# Redesigning an antibody Fv against a KilA-N domain-containing protein

The target is a KilA-N domain-containing protein from Enterobacterales, possibly a single domain of it: MSKLVVIENTIVRQDAFGRYCLNDLHRAAVAQGKATESQHPSNFLRGDGIASFVQSLSNAQKRASVNVIKGGIESGTWADELVTIRYTAWIEPAFQV

The starting Fv, numbered sequentially along its heavy (H:) and light (L:) chains: VH: QVQLQQSGAELVKPGASVKLSCKASGYTFYGYEMQWVKQRPGQGLEWIGEIITGIVQTNYNQKFKGKATLTVDTSSSTAYMQLSSLTSEDSAVYYCANDDGGKVYWGQGTTLTVSS VL: DVVMTQTPLSLPVSLGDQASISCRSSQSVLDDDGDTKLHWYLQKPGQSPKLLIYKASNRFSGVPDRFSGSGSGTDFTLKISRVEAEDLGVYFCSQSEYDSTTFGGGTKLEIK

Every structure and outcome here reflects a computed prediction of the interface, not a laboratory measurement.

## L:Glu97Asp

Problem: What happens when L:Glu97Asp shortens an acidic side chain in CDR-L3?

Solution: The modelled interface deteriorates, so the starting design remains the reference, the best design so far. L:Glu97 rests against target Gly71, in a loop. The aspartate cannot be placed reliably, which leaves the cause uncertain.

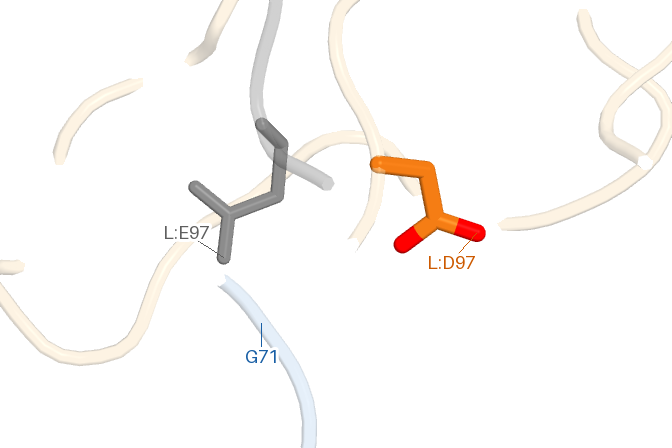
L:Glu97Asp laid onto the earlier design's pose near target Gly71, with the old side chain gray, the new one orange and the target blue. In every panel, a dashed line is a polar contact in that particular model; a bond that most other predictions lack is treated as absent in the text.

## L:Glu97Asn

Problem: How does a neutral amide, L:Glu97Asn, fare at the same position?

Solution: It is predicted to strengthen binding, and this mutant becomes the reference. Packing against target Gly71 gives way to a hydrogen bond between the backbones. Since the similarly sized aspartate does poorly, removing the charge may be what lets the loops settle together.

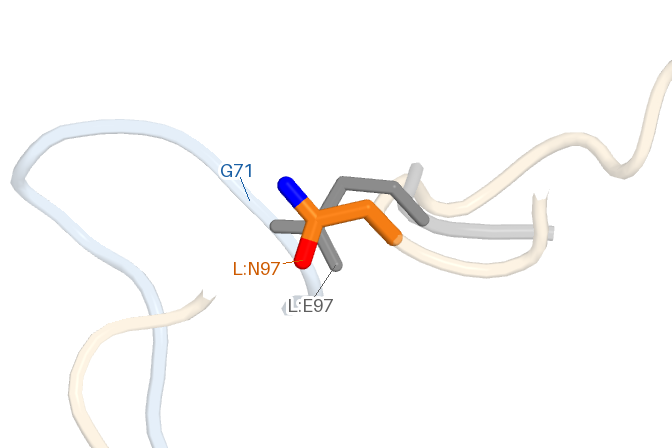
L:Glu97Asn beside target Gly71.

## H:Gly101Arg

Problem: What does H:Gly101Arg do by adding a long, positive side chain to CDR-H3?

Solution: The replacement is expected to hurt and is dropped. Glycine has no lasting target contact, whereas arginine forms a salt bridge with target Glu37 and both hydrogen-bonds to and leans on target His40.

Elsewhere, H:Glu33 gains packing against target Lys70, L:Asp32 a salt bridge with target Arg13, and L:Asp33 a hydrogen bond to target Asn23. However, the bonds from L:Asp32 to target Ser75 and from L:Asn97 to target Gly71 disappear. Accommodating arginine may shift the interface unfavorably.

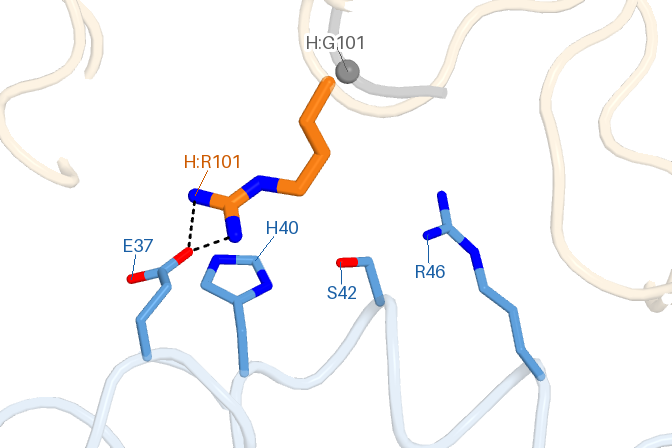
H:Gly101Arg with target Glu37, His40, Ser42 and Arg46.

## L:Asp32Asn

Problem: How does CDR-L1 respond when L:Asp32Asn removes a charge but keeps the shape?

Solution: Predicted binding weakens, and the reference stands. Asparagine retains the hydrogen bond to target Ser75 and adds another to the backbone of target Gly72. Meanwhile, the H:Gly54 backbone loses its bond to target Gln55. That loss may matter, as the local contacts do not explain the decline.

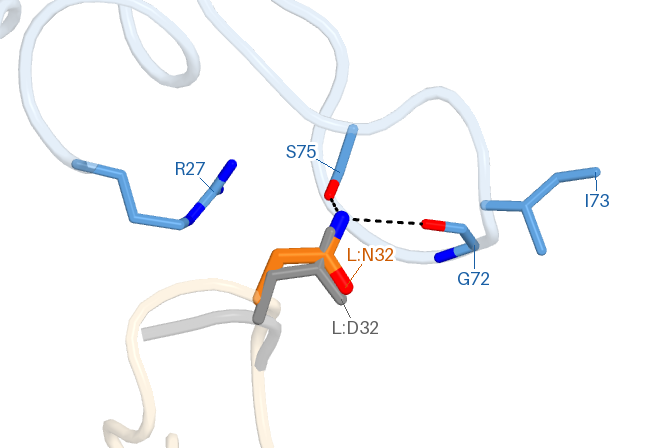
L:Asp32Asn among target Arg27, Gly72, Ile73 and Ser75.

## L:Asp99Ser

Problem: What follows when L:Asp99Ser trades a CDR-L3 carboxylate for a small hydroxyl?

Solution: The modelled interface deteriorates sharply, so aspartate stays. L:Asp99 lies against target Lys70 and hydrogen-bonds to its backbone. Serine keeps that bond and adds one between the backbones, but loses the packing. The close fit, and negative charge near the lysine, probably matter more than extra hydrogen bonding.

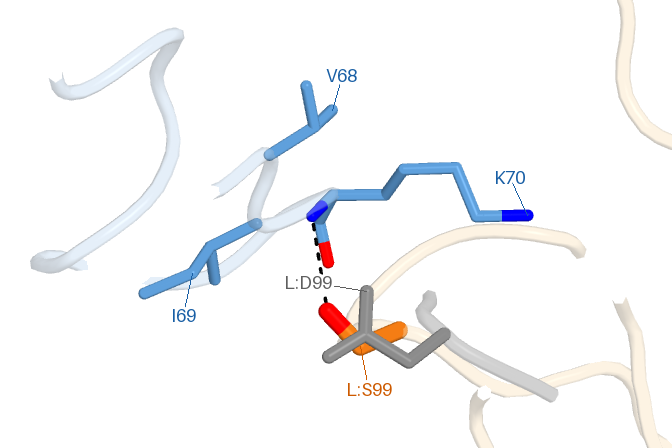
L:Asp99Ser beside target Val68, Ile69 and Lys70.

## H:Gln57Leu

Problem: What is the effect of making a CDR-H2 side chain hydrophobic with H:Gln57Leu?

Solution: It is predicted to weaken binding greatly and is discarded. Glutamine sits against target Val68 and hydrogen-bonds to its backbone, while leucine's position is unresolved. An amide can engage the exposed backbone of a strand and a hydrocarbon cannot, so the mutant likely loses an anchor.

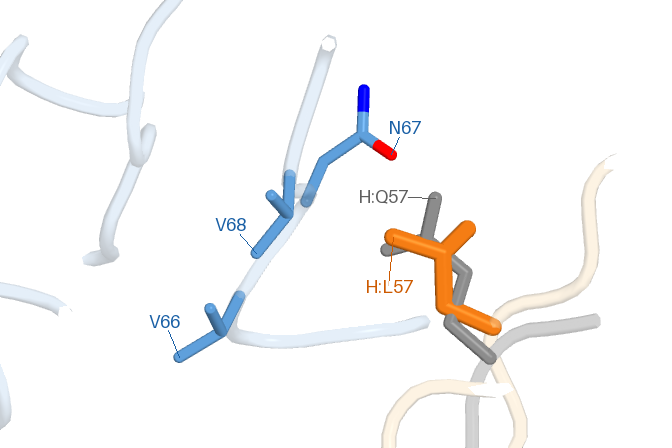
H:Gln57Leu alongside target Val66, Asn67 and Val68.

## H:Tyr30Leu

Problem: How does H:Tyr30Leu, exchanging a ring for a branched side chain, play out in CDR-H1?

Solution: The modelled interface improves, and the replacement joins L:Glu97Asn in the reference. Tyrosine presses on target Ala51, in a helix, whereas leucine only grazes target Ala51 and Arg46. H:Gln57 also gains packing against target Asn67. Less bulk here may let CDR-H2 sit better along the target strand.

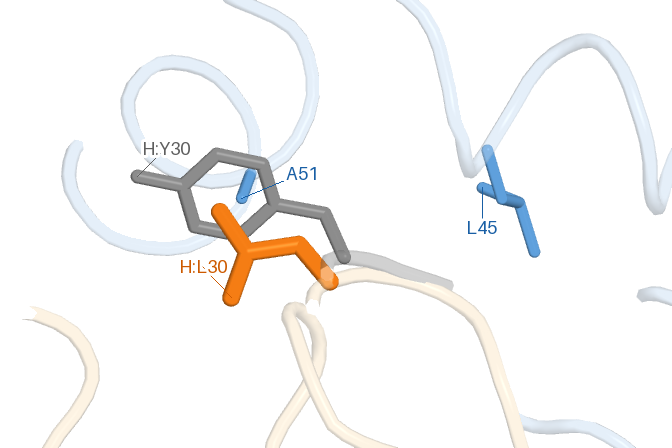
H:Tyr30Leu near target Leu45 and Ala51.

## H:Gly101Arg with H:Leu30 present

Problem: What does H:Gly101Arg do in CDR-H3 of the updated reference?

Solution: Again it is expected to hurt, and glycine stays. Arginine pairs with target Glu37 and lies against target His40 and Ser42, where glycine has no stable contact. L:Tyr98 gains a backbone bond with target Lys70 and packing against target Gly72.

As before, L:Asp32 exchanges its bond to target Ser75 for a salt bridge with target Arg13. This suggests a recurring rearrangement that costs more than the new contacts return.

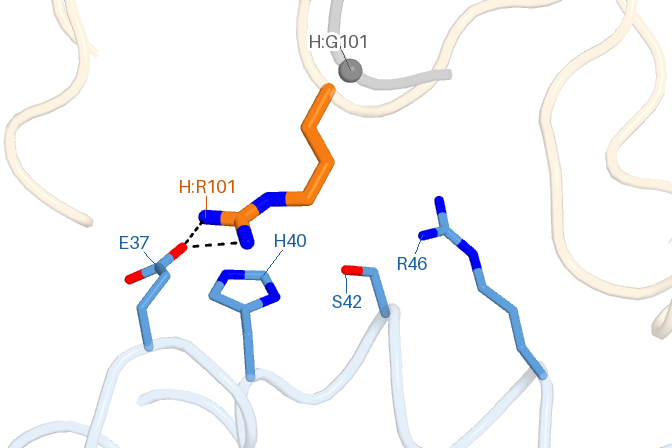
H:Gly101Arg near target Glu37, His40, Ser42 and Arg46.

## L:Lys37Leu

Problem: What comes of removing a positive charge from CDR-L1 with L:Lys37Leu?

Solution: Binding is predicted to weaken, so lysine is retained. Neither residue touches the target consistently, and the contacts do not explain the result.

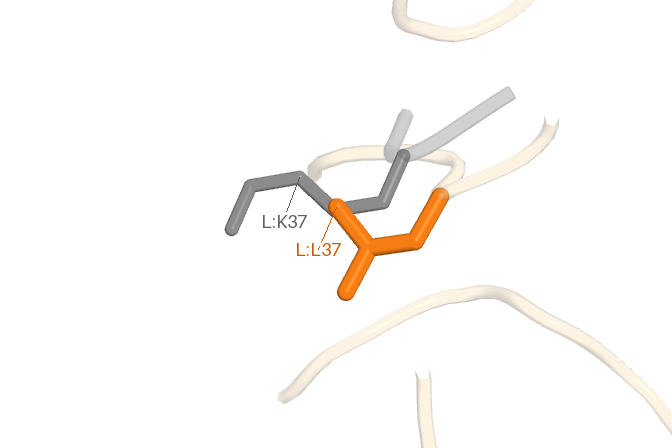
L:Lys37Leu, with no target residue close enough to draw.

## H:Tyr32Pro

Problem: How does CDR-H1 take the backbone constraint of H:Tyr32Pro?

Solution: The modelled interface fares about the same, and the reference stands. Tyrosine lies against target Arg46, which proline merely brushes. The H:Gly31 backbone loses its bond to that arginine, while H:Ile55 gains packing against target Val68. These changes may offset each other.

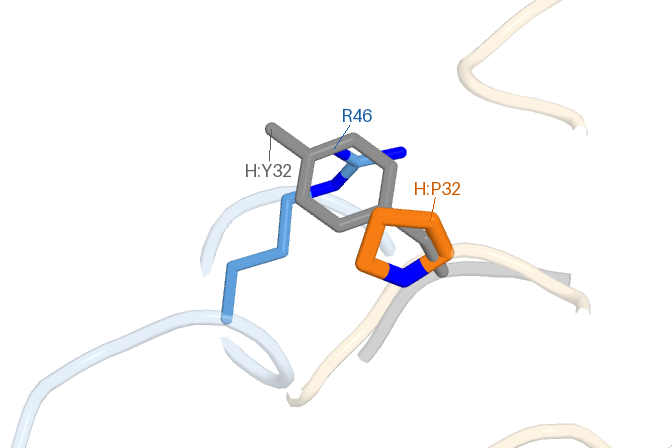
H:Tyr32Pro beside target Arg46.

## L:Asp32Leu

Problem: What if L:Asp32Leu puts a hydrophobic side chain in place of this CDR-L1 acid?

Solution: Predicted binding hardly changes, and the mutant is not carried forward. The hydrogen bond to target Ser75 gives way to glancing contact with target Arg27, Gly72 and Ser75. Neither the bond nor the charge seems essential, so charge loss alone is unlikely to explain the asparagine result.

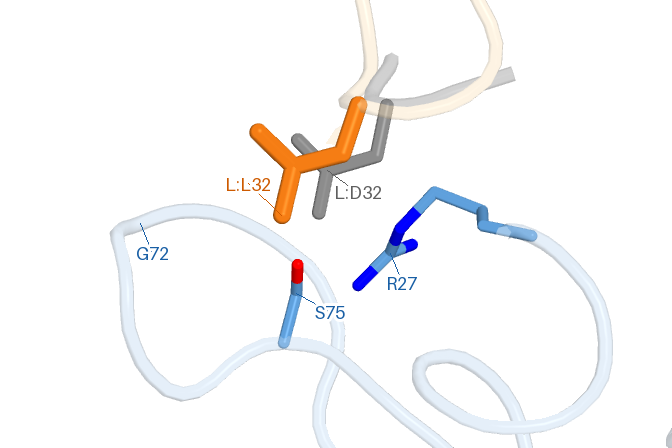
L:Asp32Leu with target Arg27, Gly72 and Ser75.

## L:Tyr98Lys

Problem: How does a flexible, positive side chain compare with the CDR-L3 ring in L:Tyr98Lys?

Solution: It is expected to hurt considerably, so tyrosine stays. Packing against target Gly71 is replaced by a backbone-to-backbone bond with target Lys70. H:Glu33 and H:Glu50 now press against that target lysine, but L:Asp99 no longer does. L:Asp33 gains a salt bridge with target Arg27.

Glycine leaves the backbone open to a broad ring, and the new contacts apparently cannot make up for losing that fit.

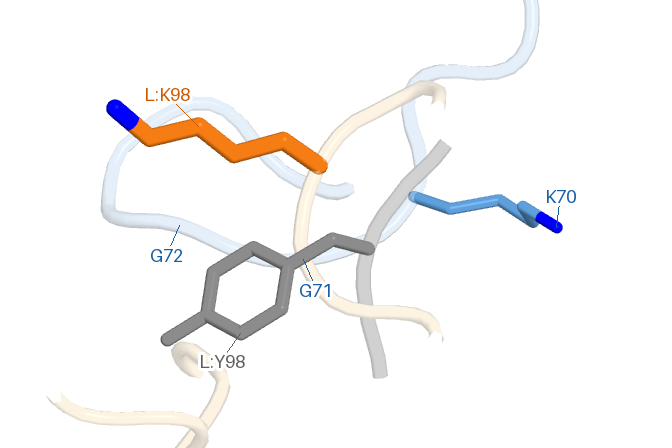
L:Tyr98Lys beside target Lys70, Gly71 and Gly72.

## H:Tyr32Phe

Problem: What changes when H:Tyr32Phe removes a hydroxyl from CDR-H1?

Solution: Expected binding stays level, and the reference is kept. Both rings rest against target Arg46. Together with the proline mutant, this suggests a tolerant position.

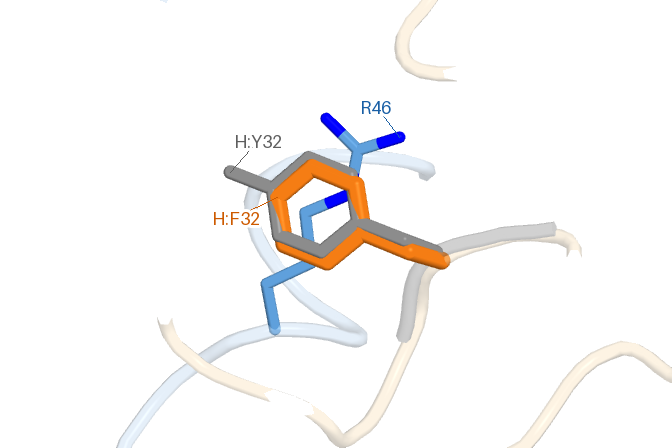
H:Tyr32Phe next to target Arg46.

## L:Tyr98His

Problem: How does the smaller, more polar ring of L:Tyr98His fare in CDR-L3?

Solution: The modelled interface deteriorates markedly, and the mutant is set aside. Like lysine, histidine loses the packing against target Gly71 and forms a backbone bond with target Lys70, against which H:Glu33 gains packing. Aromatic character alone appears insufficient, and tyrosine's size and shape may be what count.

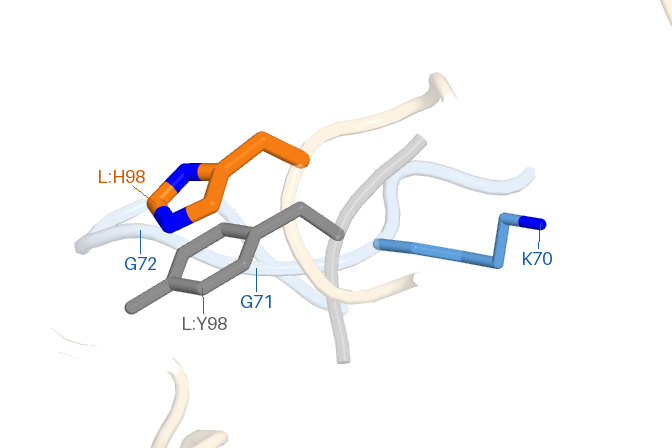
L:Tyr98His with target Lys70, Gly71 and Gly72.

## H:Val56Ala

Problem: What results from trimming a CDR-H2 side chain with H:Val56Ala?

Solution: Little change in binding is predicted, and valine stays. It only skims target Gln55, and alanine makes no persistent contact, so there is probably little to lose.

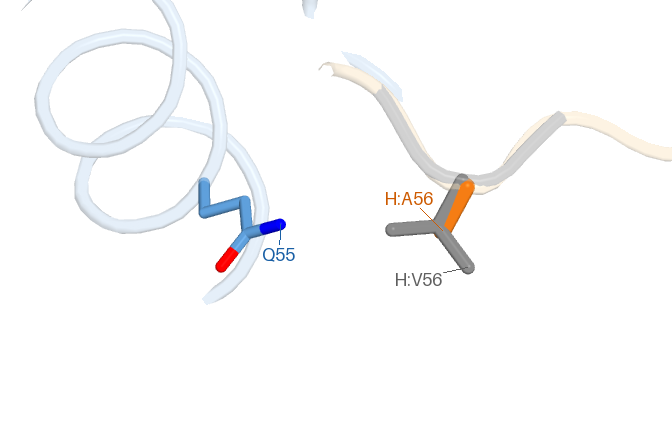
H:Val56Ala near target Gln55.

## L:Asn97Thr

Problem: What happens when L:Asn97Thr brings a branched, hydroxyl-bearing side chain into CDR-L3?

Solution: The modelled interface holds steady, and the reference keeps asparagine. Both residues make the same backbone hydrogen bond with target Gly71. This fits a preference for a neutral side chain, with no particular need for the amide.

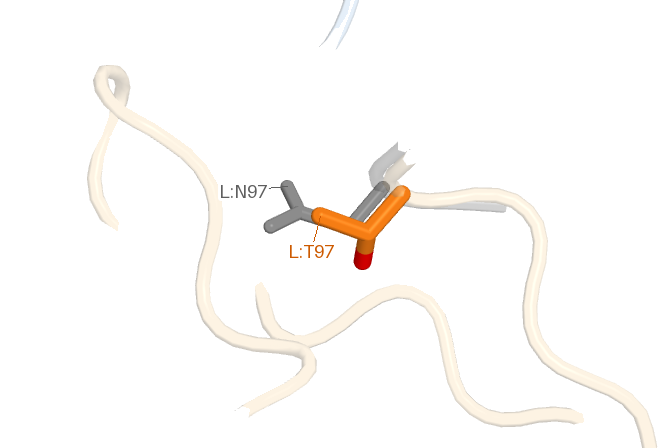
L:Asn97Thr, with no target residue drawn.

## The resulting design

The best design is L:Glu97Asn + H:Tyr30Leu: VH: QVQLQQSGAELVKPGASVKLSCKASGYTFLGYEMQWVKQRPGQGLEWIGEIITGIVQTNYNQKFKGKATLTVDTSSSTAYMQLSSLTSEDSAVYYCANDDGGKVYWGQGTTLTVSS VL: DVVMTQTPLSLPVSLGDQASISCRSSQSVLDDDGDTKLHWYLQKPGQSPKLLIYKASNRFSGVPDRFSGSGSGTDFTLKISRVEAEDLGVYFCSQSNYDSTTFGGGTKLEIK

Its modelled interface is much improved over the start, although confidence in that interface is only moderate.

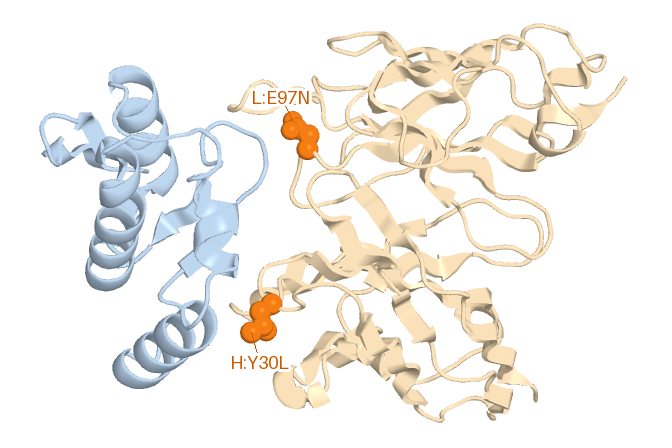
The whole final complex, with the target pale blue, the binder pale orange and the side chains from L:Glu97Asn + H:Tyr30Leu as orange spheres.

## What this target wants from a binder

The predictions favor a close fit around the target loop at Lys70 and Gly71. That means the broad ring of L:Tyr98, the acidic L:Asp99, and a neutral L:Asn97 or L:Thr97. H:Glu33 and H:Glu50 form salt bridges with target Lys70, though no mutant tests them.

Along the target strand, the predictions favor the amide of H:Gln57, which hydrogen-bonds to target Asn67 and the target Val68 backbone. Nearby, H:Ile52 and H:Ile55 provide hydrophobic contact with target Val54, Val66 and Val68. In the final model, H:Asp100 also pairs with target Arg46, and L:Asp33 bonds to target His40. These isoleucines and aspartates are likewise untested.

Leucine is favored over tyrosine at H:30, while H:Tyr32 and H:Val56 tolerate the replacements tried. The predictions argue most strongly against replacing H:Gln57 with leucine, L:Tyr98 with lysine or histidine, and L:Asp99 with serine. They also disfavor an acid at L:97, as well as H:Gly101Arg, L:Asp32Asn and L:Lys37Leu. Several of these add contacts, so each new interaction should be weighed against what it disturbs.